The surface this nanobody covers belongs to a bacterial cupin domain-containing protein. It spans several strands and their neighbouring loops, and presents a mix of nonpolar, polar and charged side chains. All structures and binding effects here are model predictions, so experiments might tell a different story.

Target: METNPTERKSNNSTPLRPEGERDLDAPMVTMDLFSLKTQIKEEESYKNSDRNAITIFKSEGMRIVLVALHEGAEMKTHKAPGMISVQVLEGHISFKTDQKTADRTTGQMLVLHAGIPHSVIAKTESVFLLTLSLKTESN

Starting nanobody: QVQLVESGGGLVQPGRSLRLSCAASGYDFASNDMAWYRQAPGKQRELVASITIYGAAEYADSVKGRFTISRDNGKNTVYLQMNSLKPEDTAVYYCNVVGKGYWGQGTQVTVSS

Co-folded model of the target and the binder:
């Protein structure tokens, strides 16, 4: 009788990301952003750092990442390898490029073309959904 | 020129912890994903953990739950916290810029009673 695969210890995963057989590139990947928003803040990496992030979907052409930033945390200037969208699920971020600063709060979003340097500062504790499109042409 | 300098290795008893650091310079660190690999004597180099520019981490099954990769873009440094070390973790550990041919010289980790 197979009674107890409640084997939290049998996974050898992180305590907050049980065995990572989440198939990040199945034909259909489903996710619960409300649950993930709670999880991302409870993980030790969030407690031991100014941020945490969870890859939700990863394929050759698209990546989706949930990001949590403590108040005052800064993602210093960097470039994305593709076009991005940023949708704020909680809090207030200031998103800066050389030409524009956009303050976004819950429910607001922005889109940025690839290769544009940008930085992000969390004005309050914030969670946002980042979607990255990696293909610019079909070769 | 790109430089990656690993440190923090050593000899430890099973069950103990080590924290590795990789100091990076000479490239746009914040715009590149980073990884830790390891190579035991007589074995192929294997991926241990990787971390995206956004901080999202992935792990080899053999280290999930025990190792944690992190990065500090303000210090251009990537870390590997290795807890509950086992003799099987004995290897030279290298950091790497993902998708690029840049490697450090490695730091030896030996887990032995």
């Amino acid at each position: 009788m197979e009674t107890n695969p409640t084997e939290r210890k049998s996974n050898n995963s992180t305590p907050l990301r049980p065995e990572g057989e989440r198939d990040l590139d199945a034909p259909m990947v489903t996710m619960d952003l409300f649950s993930l928003k709670t999880q991302i803040k409870e993980e030790e990496s969030y407690k031991n750092s100014d941020r945490n992030a969870i890859t939700i979907f990863k394929s050759e052409g698209m990546r989706i990442v949930l990001v949590a930033l403590h108040e005052g945390a800064e993602m210093k200037t960097h470039k994305a390898p593709g076009m991005i969208s940023v949708q704020v699920l909680e809090g207030h971020i200031s998103f800066k490029t050389d030409q524009k600063t956009a303050d976004r709060t819950t429910g607001q979003m922005l889109v940025l073309h690839a290769g544009i340097p940008h930085s992000v500062i969390a004005k309050t504790e914030s969670v946002f959904l980042l979607t990255l499109s990696l293909k610019t042409e079909s070769n | 020129q790109v430089q990656l300098v690993e440190s923090g290795g050593g000899l430890v008893q099973p069950g103990r912890s080590l924290r590795l650091s990789c100091a990076a310079s000479g490239y746009d660190f914040a715009s590149n994903d980073m990884a830790w690999y390891r190579q035991a004597p007589g074995k192929q180099r294997e991926l241990v953990a990787s971390i995206t520019i956004y901080g999202a981490a992935e792990y080899a099954d053999s280290v999930k739950g025990r190792f944690t990769i992190s990065r500090d873009n303000g210090k251009n440094t990537v870390y590997l916290q290795m807890n509950s070390l086992k003799p099987e973790d004995t290897a030279v550990y290298y950091c790497n810029v993902v998708g690029k041919g840049y490697w450090g010289q490695g730091t030896q980790v030996t887990v032995s009673s």

Residues are numbered sequentially along each chain, without an antibody numbering scheme. Each mutant makes one substitution in the best design so far.

## Mutant 1: A30N

Q: Could you tell me whether A30N improves this binder's predicted affinity?

A: Yes, predicted affinity improves. The starting design, with Ala30 in CDR1, cannot be placed reliably on the target. Asn30 hydrogen-bonds to the backbone of target Thr77 and rests against target His78. Its amide, which alanine lacks, probably helps anchor CDR1 to this loop. A30N is carried forward.

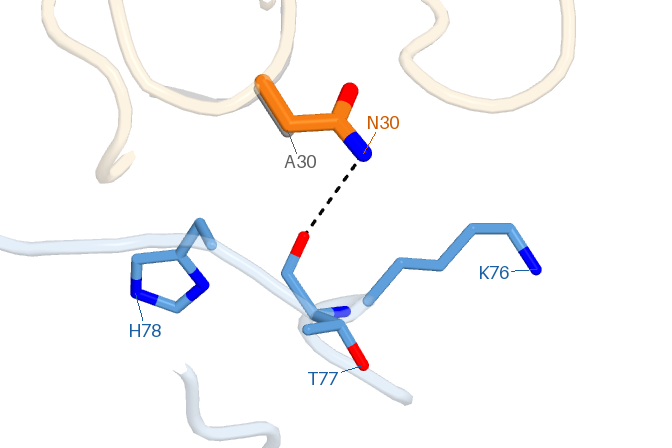
A30N is shown with the old side chain in gray, the new one in orange, and target Lys76, Thr77 and His78 in blue. Throughout, dashed lines are the polar contacts of just the one model drawn; a bond that most other predictions lack is treated as absent in the text.

## Mutant 2: S31D

Q: Should I prioritize S31D when choosing which binders to make?

A: No, deprioritize it; predicted binding falls sharply. Ser31 in CDR1 hydrogen-bonds to the backbone of target Lys79, whereas the Asp31 mutant has no dependable pose. A nearby lysine makes aspartate tempting, but so close an approach to the backbone may require a small, neutral residue. Ser31 stays.

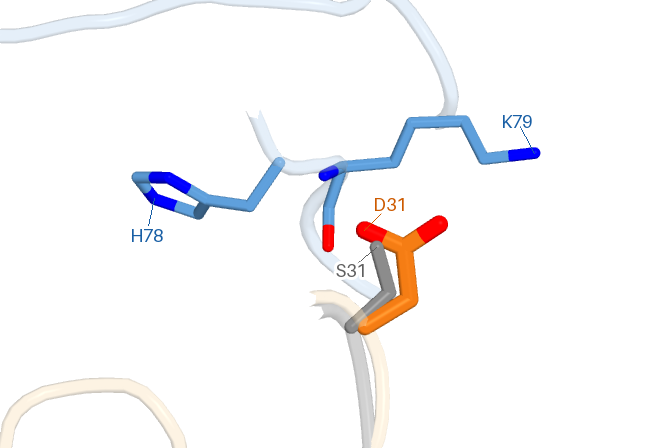
S31D is laid onto the earlier design's pose beside target His78 and Lys79.

## Mutant 3: G55Y

Q: Is the G55Y mutant predicted to bind worse than the best design so far?

A: No, it is predicted to bind better. Gly55 in CDR2 only grazes target Ala53, while Tyr55 lies against target Arg51. The binder shifts, and its Ala56 loses contact with target Ile54. An aromatic ring offers arginine a broad surface, which plausibly outweighs that loss. G55Y is kept.

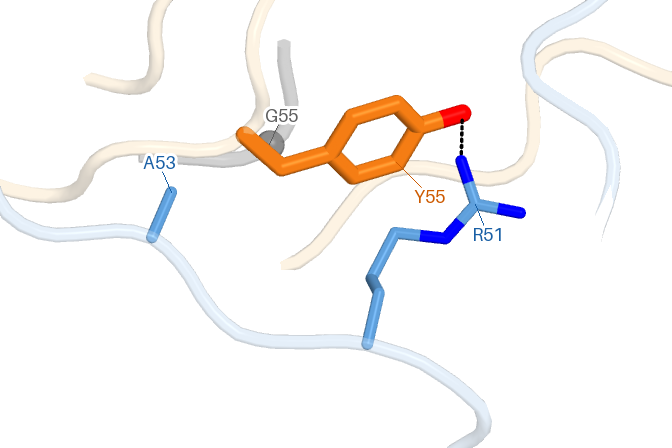
G55Y is shown with target Arg51 and Ala53.

## Mutant 4: D33T

Q: Can you tell me if D33T compromises modelled binding?

A: Yes, modelled binding is compromised. Asp33 in CDR1 forms a salt bridge with target Arg63, but neutral Thr33 finds no lasting partner. The pose also moves, and binder Ala56 no longer rests on target Ala53. Losing the charge pair is the likeliest cause. Asp33 is retained.

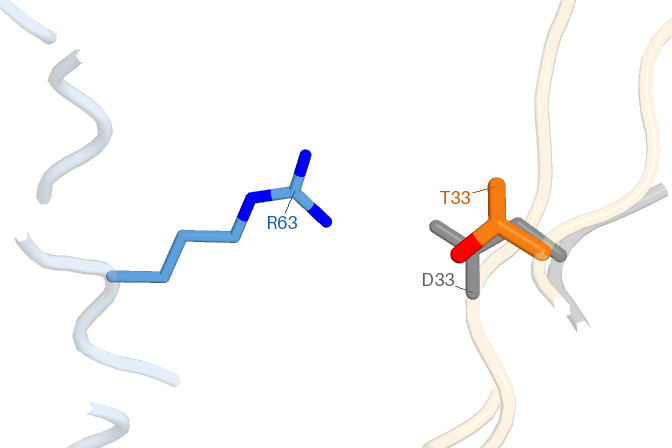
D33T is shown with target Arg63.

## Mutant 5: Y59H

Q: What does Y59H do to the predicted interaction with the target?

A: Nothing notable; the predicted interaction holds. Tyr59 in CDR2 brushes target Ser13, Thr14 and Pro15, while His59, in a shifted pose, makes no consistent contact. Those light touches seem to contribute little. With no gain, the design keeps Tyr59.

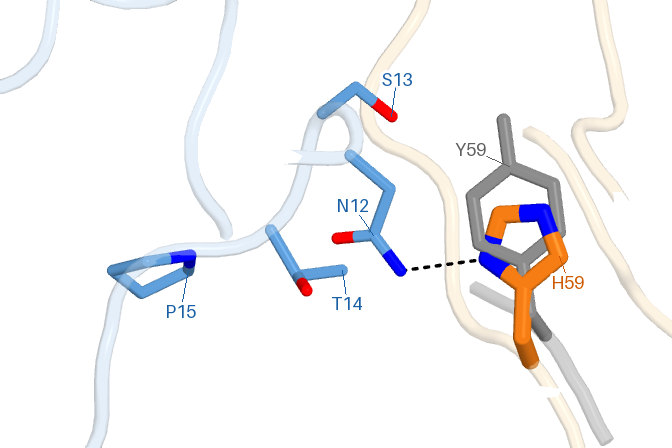
Y59H is shown with target Asn12, Ser13, Thr14 and Pro15.

## Mutant 6: S31W

Q: Would S31W be a step backward for this binder?

A: Yes, computed binding worsens greatly. Binder Ser31 nestles against target Lys79 and hydrogen-bonds to its backbone. With Trp31, no convincing complex emerges. The large indole ring probably cannot fit where serine does, and the substitution is dropped.

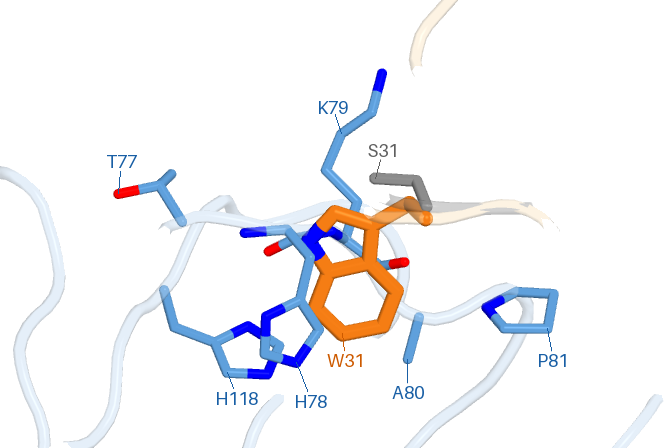
S31W is laid onto the earlier design's pose near target Thr77 through Pro81 and His118.

## Mutant 7: N30Y

Q: Could you tell me whether N30Y improves predicted affinity?

A: No, predicted affinity drops steeply. Binder Asn30 hydrogen-bonds to the backbone of target Thr77 and leans on His78, while the Tyr30 mutant has no well-defined placement. Tyrosine can form hydrogen bonds too, but its hydroxyl likely sits too far out to replace the short amide. Asn30 stays.

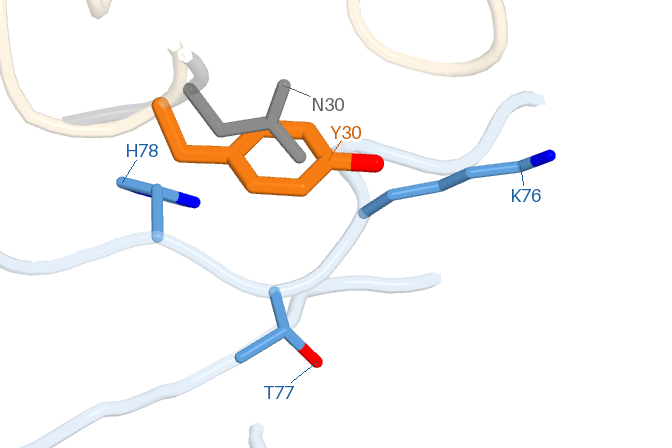
N30Y is shown with target Lys76, Thr77 and His78.

## Mutant 8: I53D

Q: Should I give I53D priority among the binders to make?

A: No, deprioritize it; binding is expected to fall a long way. Ile53 in CDR2 lightly touches target Met75, His78, Lys79, Ala80 and Pro81. With Asp53, the pose becomes uncertain. Several of those neighbours are nonpolar, so a charge here may lose contact with water and get too little in return. Ile53 remains.

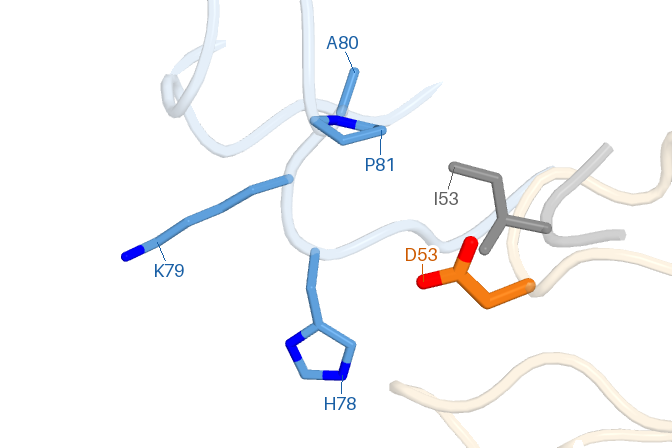
I53D is shown with target His78, Lys79, Ala80 and Pro81.

## Mutant 9: E58I

Q: After E58I, is the binder predicted to be worse than the best design so far?

A: Yes, it is predicted to bind far worse. Glu58 in CDR2 makes a salt bridge with target Lys58, and the Ile58 mutant cannot be positioned with confidence. Isoleucine has no charge to offer the lysine, which suggests that this pair is an important anchor. Glu58 is kept.

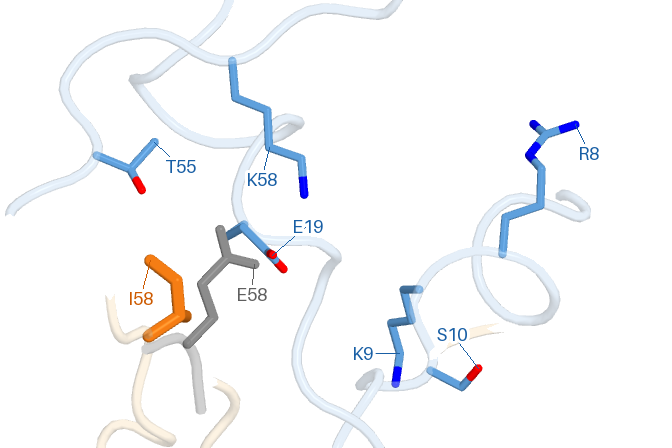
E58I is shown with target residues including Arg8, Thr55 and Lys58.

## Mutant 10: D28T

Q: Can you tell me if D28T compromises predicted binding?

A: Yes, predicted binding is severely compromised. Asp28 in CDR1 only skims target Lys79, yet Thr28 leaves the binder without a reliable pose. So faint a contact does not explain the loss, though longer-range attraction or the shape of CDR1 might. Asp28 stays.

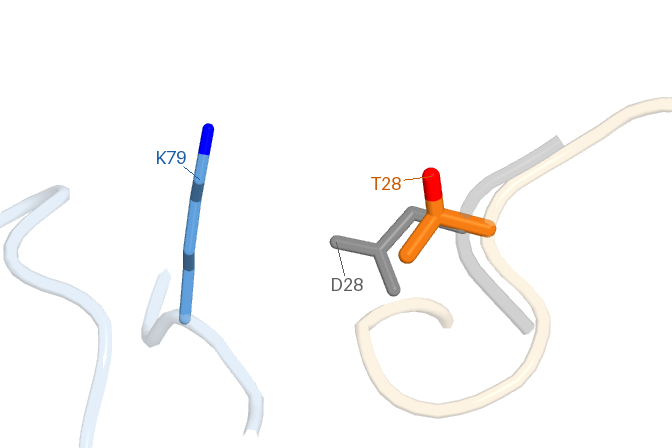
D28T is shown with target Lys79.

## Mutant 11: A57R

Q: What does A57R do to the modelled interaction?

A: Nothing notable; the modelled interaction holds. Ala57 in CDR2 has no regular partner on the target, and Arg57 just reaches target Ser45 and Asn52 as the pose adjusts. There appears to be room for a long side chain but little for it to grip. A57R is not adopted.

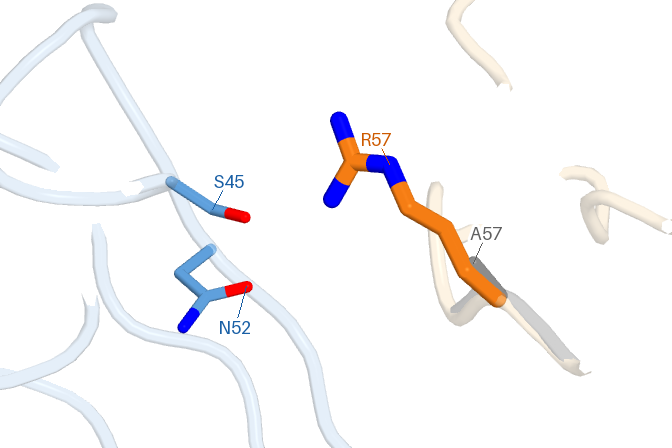
A57R is shown with target Ser45 and Asn52.

## Mutant 12: S50M

Q: Would S50M set this binder back?

A: No, in the predictions it is more like standing still. Ser50 in CDR2 makes no persistent target contact, while Met50 grazes target Lys58. The binder shifts, bringing its Ala56 against target Ile54, but these extra contacts yield no clear benefit. Ser50 remains.

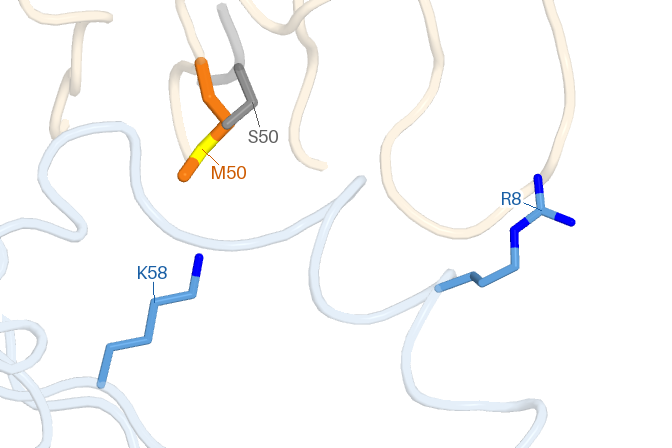
S50M is shown with target Arg8 and Lys58.

## Mutant 13: Y54M

Q: Would you tell me whether Y54M improves computed affinity?

A: No, computed affinity drops sharply. Tyr54 in CDR2 sits against the nonpolar side chains of target Met75 and Leu130, whereas Met54 gives no trustworthy pose. Methionine is hydrophobic too, so this patch seems to need something more specific, perhaps a broad, rigid ring. Tyr54 is retained.

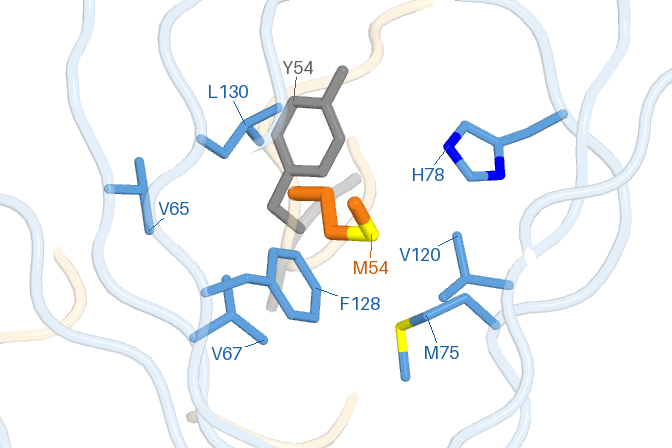
Y54M is shown with target residues including Val65, Val67, Met75 and Leu130.

## Mutant 14: Y55N

Q: Should I prioritize Y55N when picking binders to make?

A: No, deprioritize it; predicted binding falls. Binder Tyr55 and its replacement Asn55 both lie against target Arg51, although the pose changes, so the contact alone does not explain the result. Since tyrosine outperforms both glycine and asparagine here, its aromatic face may be what suits the arginine. Tyr55 stays.

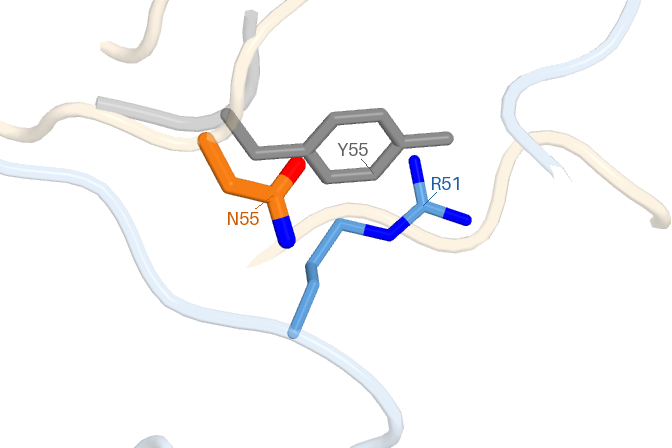
Y55N is shown with target Arg51.

## Mutant 15: T52D

Q: Is the T52D mutant expected to bind worse than the best design so far?

A: No, it is expected to bind far better. Thr52 in CDR2 makes only glancing contact with target Arg63, while Asp52 forms a salt bridge with it in a shifted pose. Binder Asp33 pairs with the same arginine, whose guanidinium group can engage two carboxylates. Holding it from both CDR1 and CDR2 likely explains the gain. T52D is carried forward.

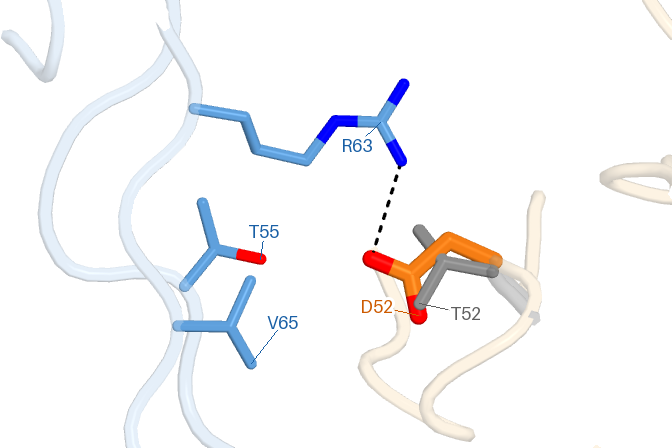
T52D is shown with target Thr55, Arg63 and Val65.

## Mutant 16: N30Y with Asp52

Q: With Asp52 now in the binder, can you tell me if N30Y compromises predicted binding?

A: Yes, predicted binding is badly compromised. This time the mutant does settle on the target, in an altered pose with Tyr30 against target Lys76. It gives up Asn30's hydrogen bond to the backbone of target Thr77 and its contact with His78, apparently a poor exchange. Asn30 is kept.

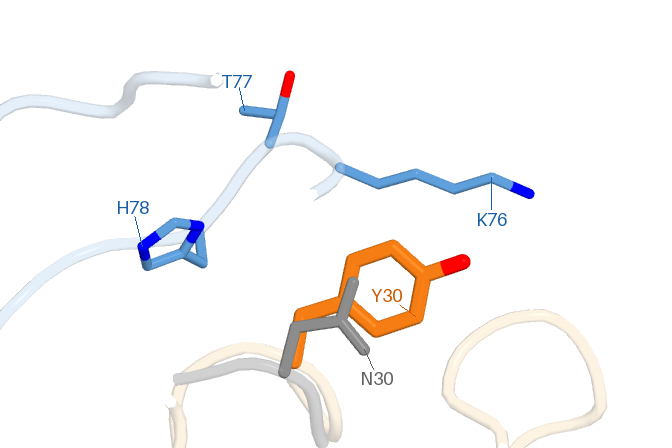
N30Y is shown beside target Lys76, Thr77 and His78.

## Mutant 17: S31R

Q: What does S31R do to the computed interaction?

A: It greatly loosens the computed interaction. Binder Ser31 touches target Lys79 and hydrogen-bonds to its backbone, while the Arg31 mutant has no credible placement. Acidic, aromatic and basic replacements all fare poorly, which points to limited space more than to any one charge. Ser31 stays.

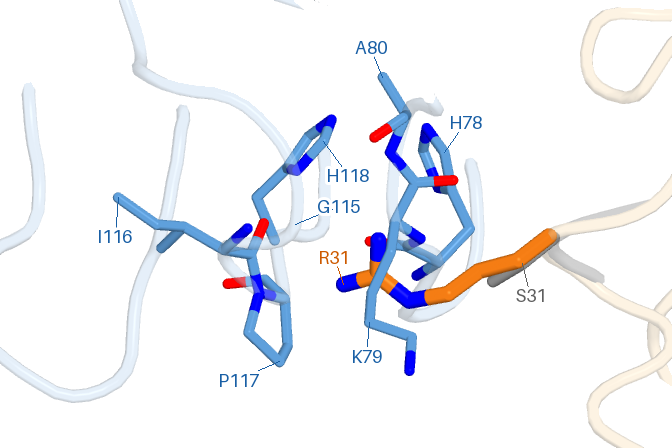
S31R is laid onto the earlier design's pose near target His78 through Ala80 and Gly115 through His118.

## Mutant 18: Y59R

Q: Would Y59R be a step backward for this binder?

A: No, predicted binding more or less stands still. Binder Tyr59 now rests on target Ser13 and Thr14, whereas Arg59 merely brushes Thr14. The pose shifts, and the binder's framework Lys64 loses contact with target Asn12. As with histidine, reduced contact with this loop seems to cost little. Tyr59 remains.

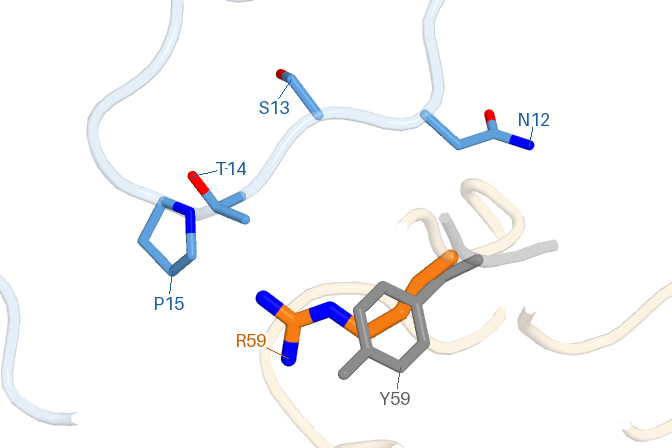
Y59R is shown with target Asn12, Ser13, Thr14 and Pro15.

## What this target wants

The best design overall carries A30N, T52D and G55Y. It has a confidently modelled interface and is predicted to bind far better than the starting nanobody.

Final nanobody: QVQLVESGGGLVQPGRSLRLSCAASGYDFNSNDMAWYRQAPGKQRELVASIDIYYAAEYADSVKGRFTISRDNGKNTVYLQMNSLKPEDTAVYYCNVVGKGYWGQGTQVTVSS

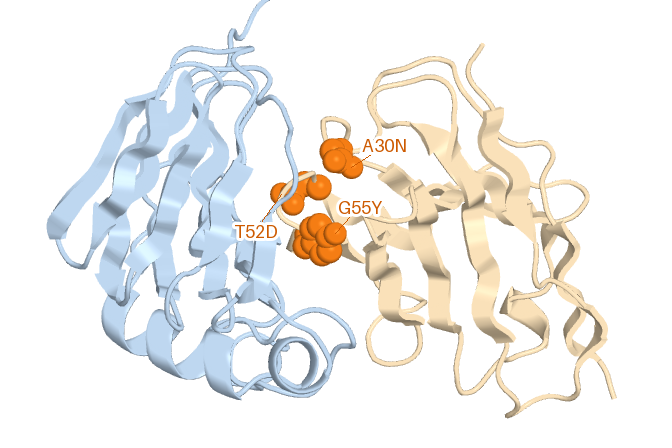
The final complex is shown with the target in pale blue, the binder in pale orange, and the side chains that differ from the start as orange spheres.

The predictions favor acidic binder residues aimed at the target's basic strand residues: Asp33 and Asp52 share target Arg63, and Glu58 meets target Lys58. Along the target's loop they favor compact, neutral, polar residues, with binder Asn30 and Ser31 hydrogen-bonding to the backbone of target Thr77 and Lys79, respectively. They also favor two aromatic rings in CDR2: Tyr54 on target Val65, Met75 and Leu130, and Tyr55 against target Arg51.

The predictions argue against bulky side chains at binder positions 30 and 31, removing the salt bridges, or giving up either ring. Negative charge needs careful placement, since aspartate at 31 or 53 is strongly disfavored. Binder Asp28 and Ile53 are worth keeping despite their light contacts, while positions 50, 57 and 59 tolerate the substitutions tried but show no predicted gain from them.